# Fitting an antibody to an antitoxin's helical surface

A surface that mixes charged side chains, hydrophobic patches and exposed backbone poses a chemical problem: a binder must cover the greasy parts without stranding polar groups away from water. Here that surface belongs to an antitoxin Xre/MbcA/ParS-like toxin-binding domain-containing protein from Pseudomonadota.

Target sequence: MTSNEDITSLTALVQRMVDESGNPQGFDARAWLDHWLVSAVPALGGRRPLDVLKEPAGLDLLRGVLLNAQSGTFS

Starting antibody Fv: VH: DVQLVESGGGLVQPGGSLRLSCTVSGIDVSYNAFTWVRQAPGKGLEYIGYITPLNYTKYADSVKGRFTISKDTSKNTVYLQMNSLRAEDTAVYYCARYDYYEPEFDLWGQGTLVTVSS VL: DIQMTQSPSTLSASVGDRVTITCQSSQNVYNNNRLSWYQQKPGKAPKLLIYWATTLQSGVPSRFSGSGSGTEFTLTISSLQPDDFATYYCAGYFSGLVATFGQGTKLEIK

Computed backbone of the complex, before any changes:
Amino acid sequence: MTSNEDITSLTALVQRMVDESGNPQGFDARAWLDHWLVSAVPALGGRRPLDVLKEPAGLDLLRGVLLNAQSGTFS
Amino acid sequence: DVQLVESGGGLVQPGGSLRLSCTVSGIDVSYNAFTWVRQAPGKGLEYIGYITPLNYTKYADSVKGRFTISKDTSKNTVYLQMNSLRAEDTAVYYCARYDYYEPEFDLWGQGTLVTVSS
Amino acid sequence: DIQMTQSPSTLSASVGDRVTITCQSSQNVYNNNRLSWYQQKPGKAPKLLIYWATTLQSGVPSRFSGSGSGTEFTLTISSLQPDDFATYYCAGYFSGLVATFGQGTKLEIK
Repeated sequence: MTSNEDITSLTALVQRMVDESGNPQGFDARAWLDHWLVSAVPALGGRRPLDVLKEPAGLDLLRGVLLNAQSGTFS
Repeated sequence: DVQLVESGGGLVQPGGSLRLSCTVSGIDVSYNAFTWVRQAPGKGLEYIGYITPLNYTKYADSVKGRFTISKDTSKNTVYLQMNSLRAEDTAVYYCARYDYYEPEFDLWGQGTLVTVSS
Repeated sequence: DIQMTQSPSTLSASVGDRVTITCQSSQNVYNNNRLSWYQQKPGKAPKLLIYWATTLQSGVPSRFSGSGSGTEFTLTISSLQPDDFATYYCAGYFSGLVATFGQGTKLEIK
């Protein structure tokens, strides 16, 4: 079951990565994340991150996937 | 086959309330984002707001504080709760599926008419 | 406030004509390319034609094309067909997930 704390944590990570790119452009990290969580992600073998988040250590896996992303991924 | 069907429109007095429904088939409202757009008679399109898969919402300034978007995943339905209605809210109200990564408003319902009049 | 202004407001043309409709935004759209074009016929919901300024939606005839970036965009119909007489709207995406529509361009038979 996805917790609000997990969503808040991932949102903060996404926002921080965009801010550190030097190009935040009015980016809405929560809206971006909500869509990413339900998308088929190649780095997850085509699974949705929302389903991965239900697994033990799923939050850590998703953090790793996001940290491995290039800054342009958030556009 | 994906369909969006709006219902709940009708005649309402100024200051009144009305709830519109957007019944969705063929896709799961839990995994999709939706928007409401309205069109006053003989006028152009006006964006109202959206709801994301995890219930994040955002509204146009013209309706903020008066309108609320919500959903019931057990009924696969998106709602527009309209309060403190005014004559300028008279319009056909459309729901549409919204895709953040690929084009917005790619699938629309047929619309439901709301008339606000004494 | 963000303003989306379409030109012209009404356009009269004949079958076979090449027509252009422009959309001008008071601010850059998101990523300079988040602009869509919609077609609407009386009594019907709008239909998406073009997204990201230039990409043709699936099932839309190739006579439709989009161009532009930043604050100025153009919808072109290379050879009008009878089915193309309708009202056209641009929709710009700026911040968050909220779009702003242009006022519309009514394309009428001459």

HC and LC mark the binder's heavy and light chains, each numbered sequentially. Every structure and effect described comes from computation, not measurement. Each trial modifies the working design, the best so far, and only improvements carry forward.

## HC Leu54 to Tyr

The starting design has no reliable pose, so its contacts are unknown. Does HC Leu54 to Tyr, in CDR-H2, leave binding unaffected? No, predicted binding drops. The variant cannot be placed reliably either, leaving the cause open.

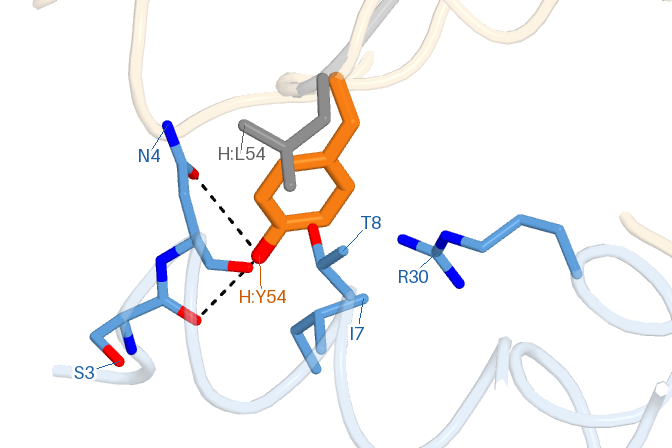
HC Leu54 to Tyr, overlaid on the new pose near target Ile7 and Arg30, with the old side chain gray, the new orange and target residues blue. Only one of the repeated predictions is pictured each time, with dashes for its possible hydrogen bonds; the text counts only contacts that most of the models share.

## HC Tyr50 to Leu

Does binding suffer when HC Tyr50 to Leu removes a ring and hydroxyl from CDR-H2? Yes, it is predicted to, though no dependable contacts explain why.

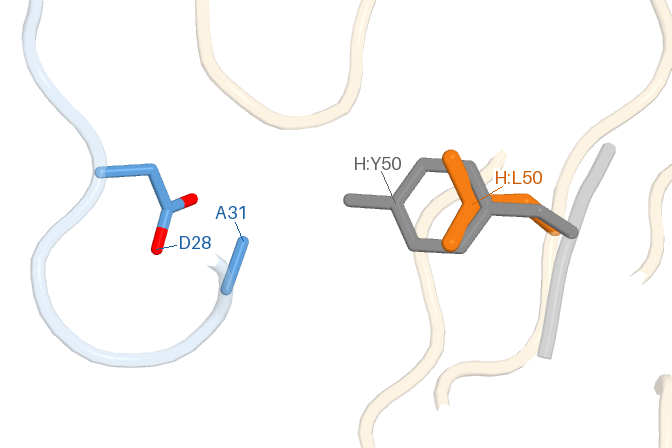
HC Tyr50 to Leu near target Asp28 and Ala31.

## HC Ser30 to Glu, Thr52 to His, Pro53 to Lys and Tyr56 to Glu

These replacements add charges to CDR-H1 and CDR-H2. Are they a gain or a loss? Seemingly a loss in computed binding. The pose stays uncertain, and no single replacement can be blamed.

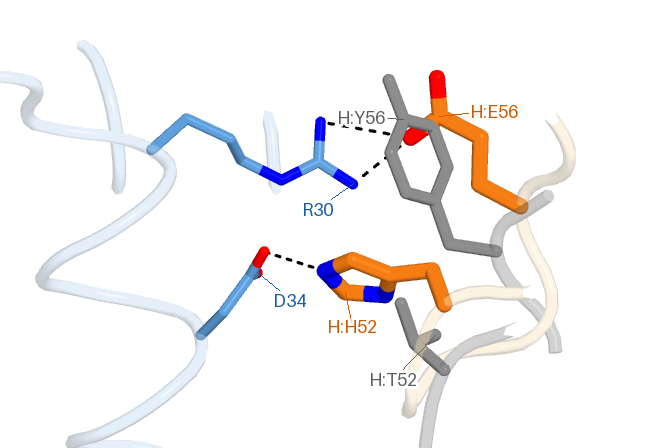
HC Tyr56 to Glu and Thr52 to His, overlaid on the new pose near target Arg30 and Asp34.

## HC Tyr31 to Lys, Tyr56 to Leu, Tyr100 to Lys and Tyr101 to Phe

Can the HC loops give up these four tyrosines without consequence? No, modelled binding falls, again with no trustworthy pose to interpret.

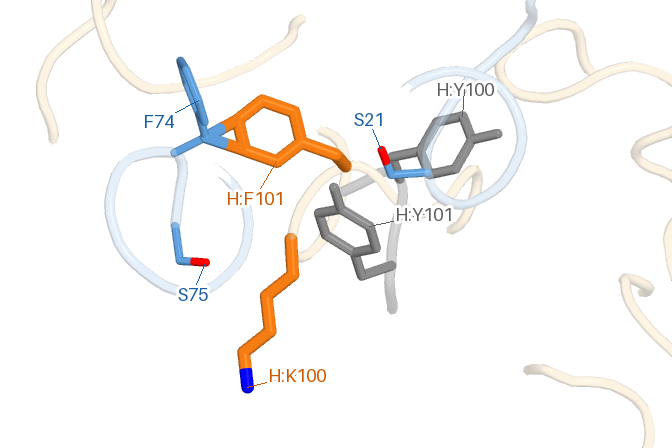
HC Tyr101 to Phe and Tyr100 to Lys, overlaid on the new pose near target Ser21, Phe74 and Ser75.

## HC Leu54 to Arg

HC Leu54 to Arg trades a hydrophobic side chain for a long, positive one. Does binding suffer? Yes, the prediction is worse. The placement remains unresolved, and the starting sequence is still the working design.

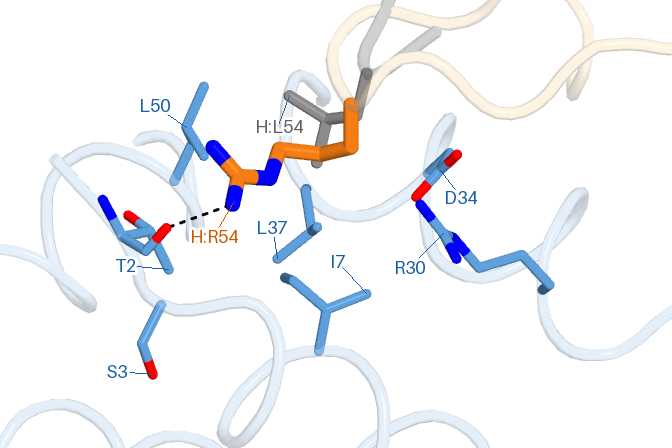
HC Leu54 to Arg near target Arg30, Asp34, Leu37 and Leu50.

## LC Gly96 to Asn

Is LC Gly96 to Asn, which adds a small amide to CDR-L3, a gain or a loss? Seemingly a gain in predicted binding, and it becomes the working design.

A pose now emerges, yet LC Asn96 makes no consistent target contact. Replacing flexible glycine may restrain the loop, but direct contacts do not explain the gain.

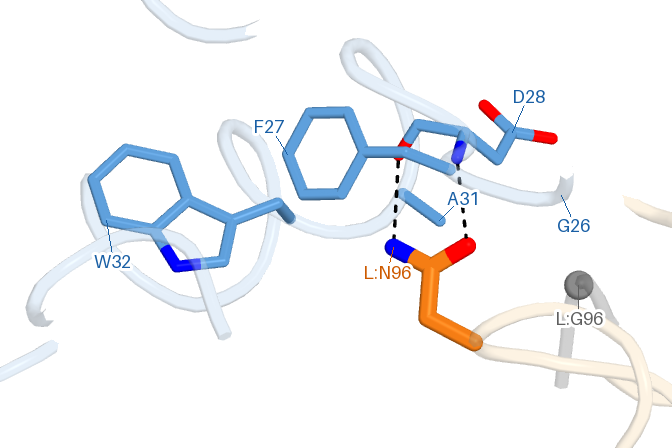
LC Gly96 to Asn near target Gly26, Asp28 and Ala31.

## HC Leu54 to Ala

HC Leu54 now rests against target Asp34, Leu37 and Leu50. Does trimming it to Ala leave binding intact? No, computed binding drops sharply, and the pose becomes uncertain.

A methyl group probably cannot reach the target's leucines. Since Tyr and Arg also lose ground in the starting design, both size and hydrophobicity seem to matter.

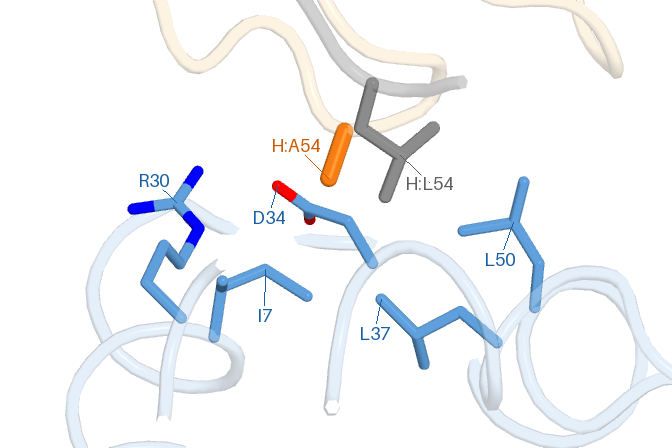
HC Leu54 to Ala near target Asp34, Leu37 and Leu50.

## HC Tyr100 to Phe, Tyr101 to Asp and Glu104 to Gly, with LC Thr54 to Ser

In CDR-H3, HC Tyr100 grazes target Ser75, while HC Tyr101 lies against Ala31, Trp32 and His35 and hydrogen-bonds to Trp32's backbone. HC Glu104 and LC Thr54, in CDR-L2, have no regular target partners. Do the four replacements hurt? No, predicted binding actually improves, and all four are kept.

HC Phe100 settles against target His35, which HC Asp101 only brushes. HC Gly104 and LC Ser54 remain unengaged. Elsewhere, HC Tyr50 gains a hydrogen bond to target Asp28, and LC Tyr30 leaves target Gly26. The rearrangement may outweigh the lost tyrosine contacts, but credit belongs to the group.

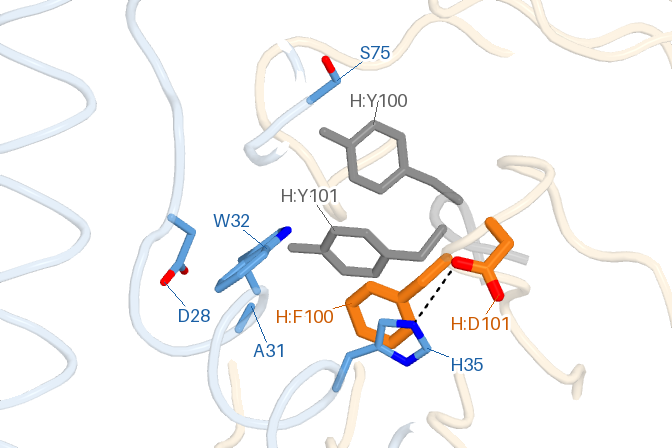
HC Tyr101 to Asp and Tyr100 to Phe near target Ala31, Trp32 and His35.

## HC Tyr50 to Thr and Asp101 to Arg

HC Tyr50 hydrogen-bonds to target Asp28 and touches Ala31, while HC Asp101 skims His35. Is replacing both a gain or a loss? Apparently a large loss in modelled binding, with no reliable pose.

Thr may be too short to reach the carboxylate, although the simultaneous charge reversal could also be responsible.

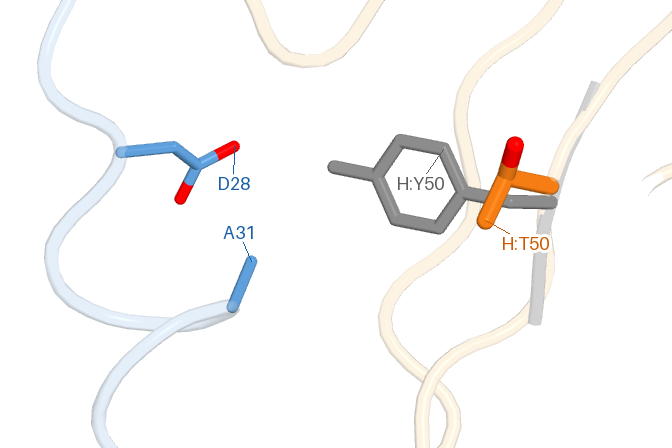
HC Tyr50 to Thr, overlaid on the earlier pose near target Asp28 and Ala31.

## HC Tyr31 to Phe and Leu54 to Val

HC Tyr31 leans on target Val38 and Arg48, and HC Leu54 on Asp34, Leu37 and Leu50. Do these conservative replacements go unnoticed? No, predicted binding falls steeply, and the placement becomes doubtful.

The missing hydroxyl, valine's shorter reach or both could be the cause.

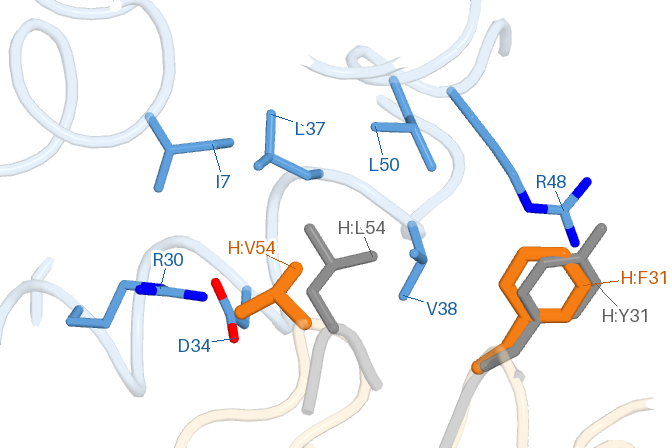
HC Leu54 to Val and Tyr31 to Phe, overlaid on the earlier pose near target Leu37, Val38, Arg48 and Leu50.

## HC Thr52 to Ile

HC Thr52 touches target Ala31 and Asp34, hydrogen-bonding to the latter. Does binding suffer with Ile? Yes, severely in the prediction, and no clear pose survives.

Ile keeps the branching but adds bulk and lacks the hydroxyl, probably crowding a carboxylate it cannot satisfy.

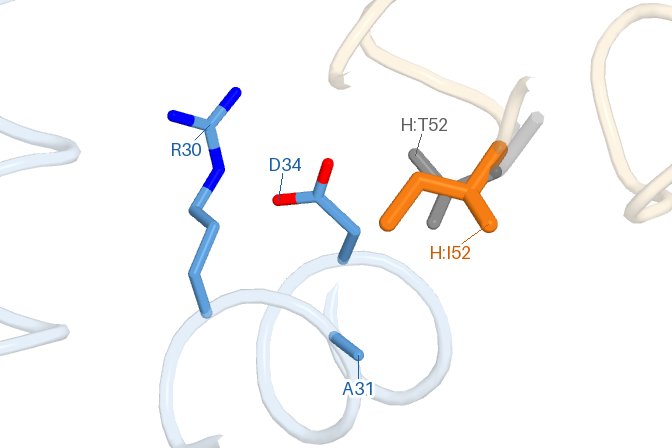
HC Thr52 to Ile near target Arg30, Ala31 and Asp34.

## LC Asn96 to Arg

In the current working design, LC Asn96 sits against target Asp28 and hydrogen-bonds to its backbone. Is Arg a gain or a loss? Seemingly a heavy loss in computed binding, leaving the pose unsettled.

A positive charge near an aspartate looks attractive, but a compact amide probably fits this backbone contact better.

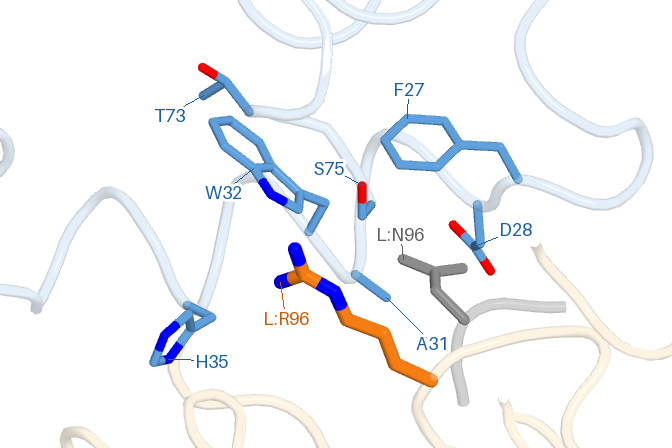
LC Asn96 to Arg, overlaid on the earlier pose near target Phe27, Asp28 and Trp32.

## HC Tyr56 to Lys and LC Ser95 to Thr

HC Tyr56 covers target Asp28, Arg30 and Ala31 and hydrogen-bonds to Asp28. LC Ser95 touches target Gly26. Is binding indifferent to replacing them? No, it is expected to drop.

The binder adopts a different pose, with HC Lys56 against target Gln70 and LC Thr95 just reaching Thr73. Losing the tyrosine may release an anchor, but neither replacement is tested alone.

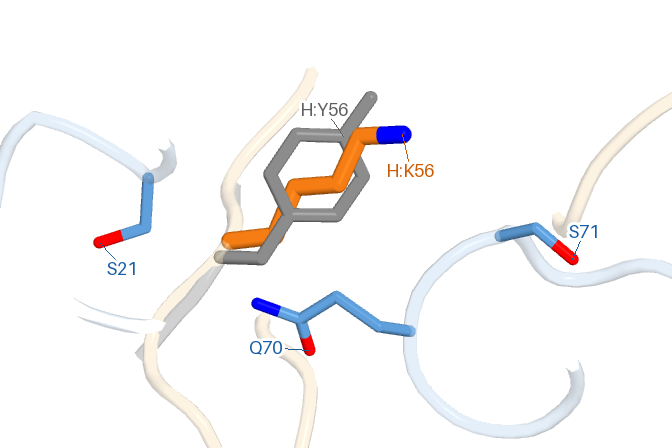
HC Tyr56 to Lys, overlaid on the new pose near target Ser21, Gln70 and Ser71.

## HC Phe100 to Glu and Asp101 to Thr

HC Phe100 presses against target His35, which HC Asp101 scarcely contacts. Does this pair of replacements hurt? Yes, modelled binding is far worse, with no dependable placement.

Losing the ring against histidine is a plausible reason, though Thr may contribute.

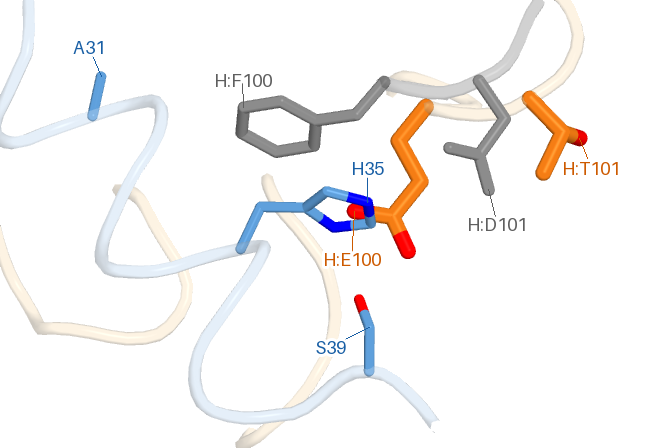
HC Phe100 to Glu and Asp101 to Thr, overlaid on the earlier pose near target Ala31, His35 and Ser39.

## HC Leu54 to Tyr and Tyr56 to Val, with LC Phe94 to His and Asn96 to Arg

HC Leu54 covers the target's leucine patch, HC Tyr56 and LC Asn96 hold target Asp28, and LC Phe94 grazes Gln25 and Gly26. Is replacing all four a gain or a loss? Seemingly a large predicted loss, and the pose is no longer clear.

Two of these replacements already fare poorly alone, but their shares here cannot be separated.

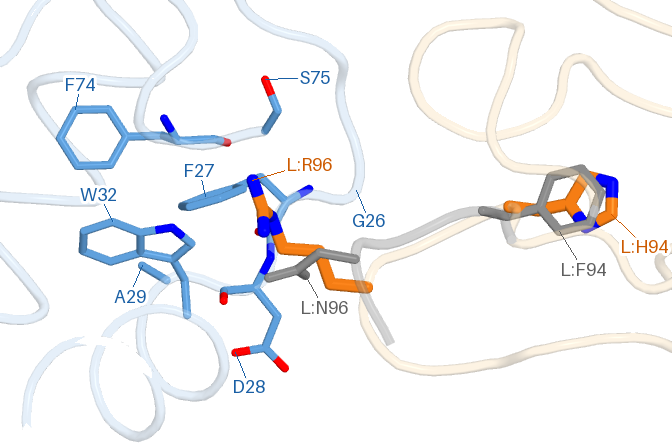
LC Asn96 to Arg and Phe94 to His, overlaid on the earlier pose near target Gly26, Phe27 and Asp28.

## HC Phe100 to Tyr and LC Tyr30 to Met

HC Phe100 meets target His35, while LC Tyr30, in CDR-L1, rests on target Phe27 and Ser75. Does replacing both leave binding unchanged? No, predicted binding rises, and both are kept.

HC Tyr100 retains the His35 contact and adds a hydrogen bond to target Ala31's backbone. LC Met30 lightly touches target Gln25, Gly26 and Phe27. LC Ser95 trades packing against Gly26 for a bond to its backbone, and LC Asn96 gains contact with Ala31. Meanwhile, HC Tyr50 loses its Asp28 bond and HC Thr52 its Ala31 contact. The new backbone bonds may explain the gain, though neither replacement is isolated.

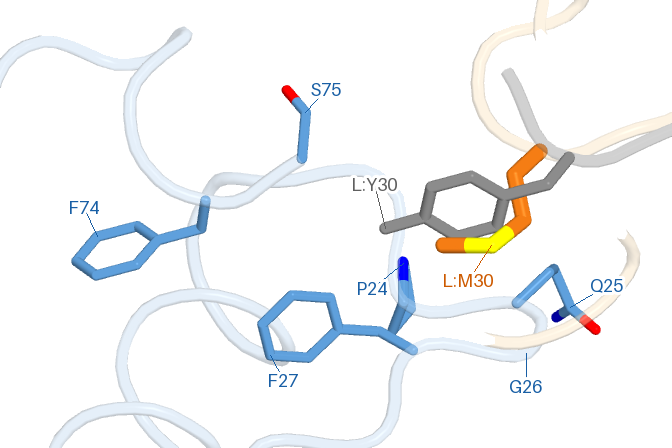
LC Tyr30 to Met near target Gln25, Gly26, Phe27 and Ser75.

## What this target wants

The best design carries HC Tyr101 to Asp and Glu104 to Gly, plus LC Tyr30 to Met, Thr54 to Ser and Gly96 to Asn. Its predicted binding is far better than the starting design's, with moderate confidence in the interface.

Final sequence: VH: DVQLVESGGGLVQPGGSLRLSCTVSGIDVSYNAFTWVRQAPGKGLEYIGYITPLNYTKYADSVKGRFTISKDTSKNTVYLQMNSLRAEDTAVYYCARYDYDEPGFDLWGQGTLVTVSS VL: DIQMTQSPSTLSASVGDRVTITCQSSQNVMNNNRLSWYQQKPGKAPKLLIYWASTLQSGVPSRFSGSGSGTEFTLTISSLQPDDFATYYCAGYFSNLVATFGQGTKLEIK

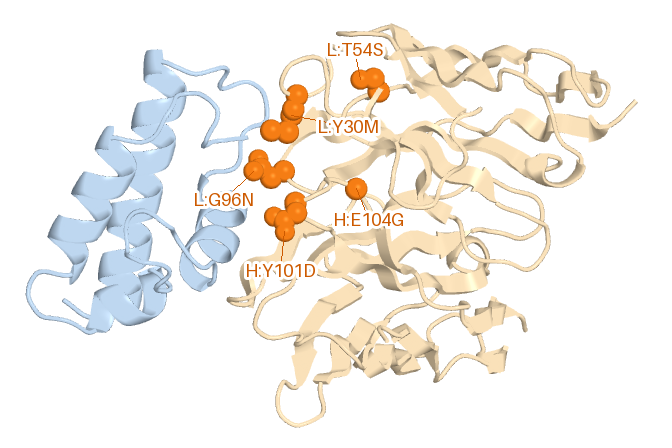
The final complex, with the target pale blue, the binder pale orange and side chains that differ from the start as orange spheres.

The predictions favor a closely fitted CDR-H2: a medium-sized hydrophobic HC Leu54 against target Leu37 and Leu50, a small hydroxyl-bearing HC Thr52 for target Asp34, and an aromatic hydrogen-bond donor, HC Tyr56, for target Asp28. In the final model, HC Pro53 also contacts target Asp34 and Val38, and HC Lys58 forms a salt bridge with Asp28.

Around this core, they favor rings, with HC Tyr31 on target Val38 and Arg48 and HC Tyr100 on His35, although that evidence comes from combined replacements. Small polar side chains suit the target's loops: LC Ser95 and Asn96 bond to the backbone of Gly26 and Asp28, and LC Asn31 to Ser75.

They disfavor shrinking, enlarging or charging HC Leu54, replacing HC Thr52 with hydrophobic Ile, removing the ring of HC Tyr50, and putting Arg in place of LC Asn96. Near this target's aspartates, fit and hydrogen bonding appear to matter more than added positive charge.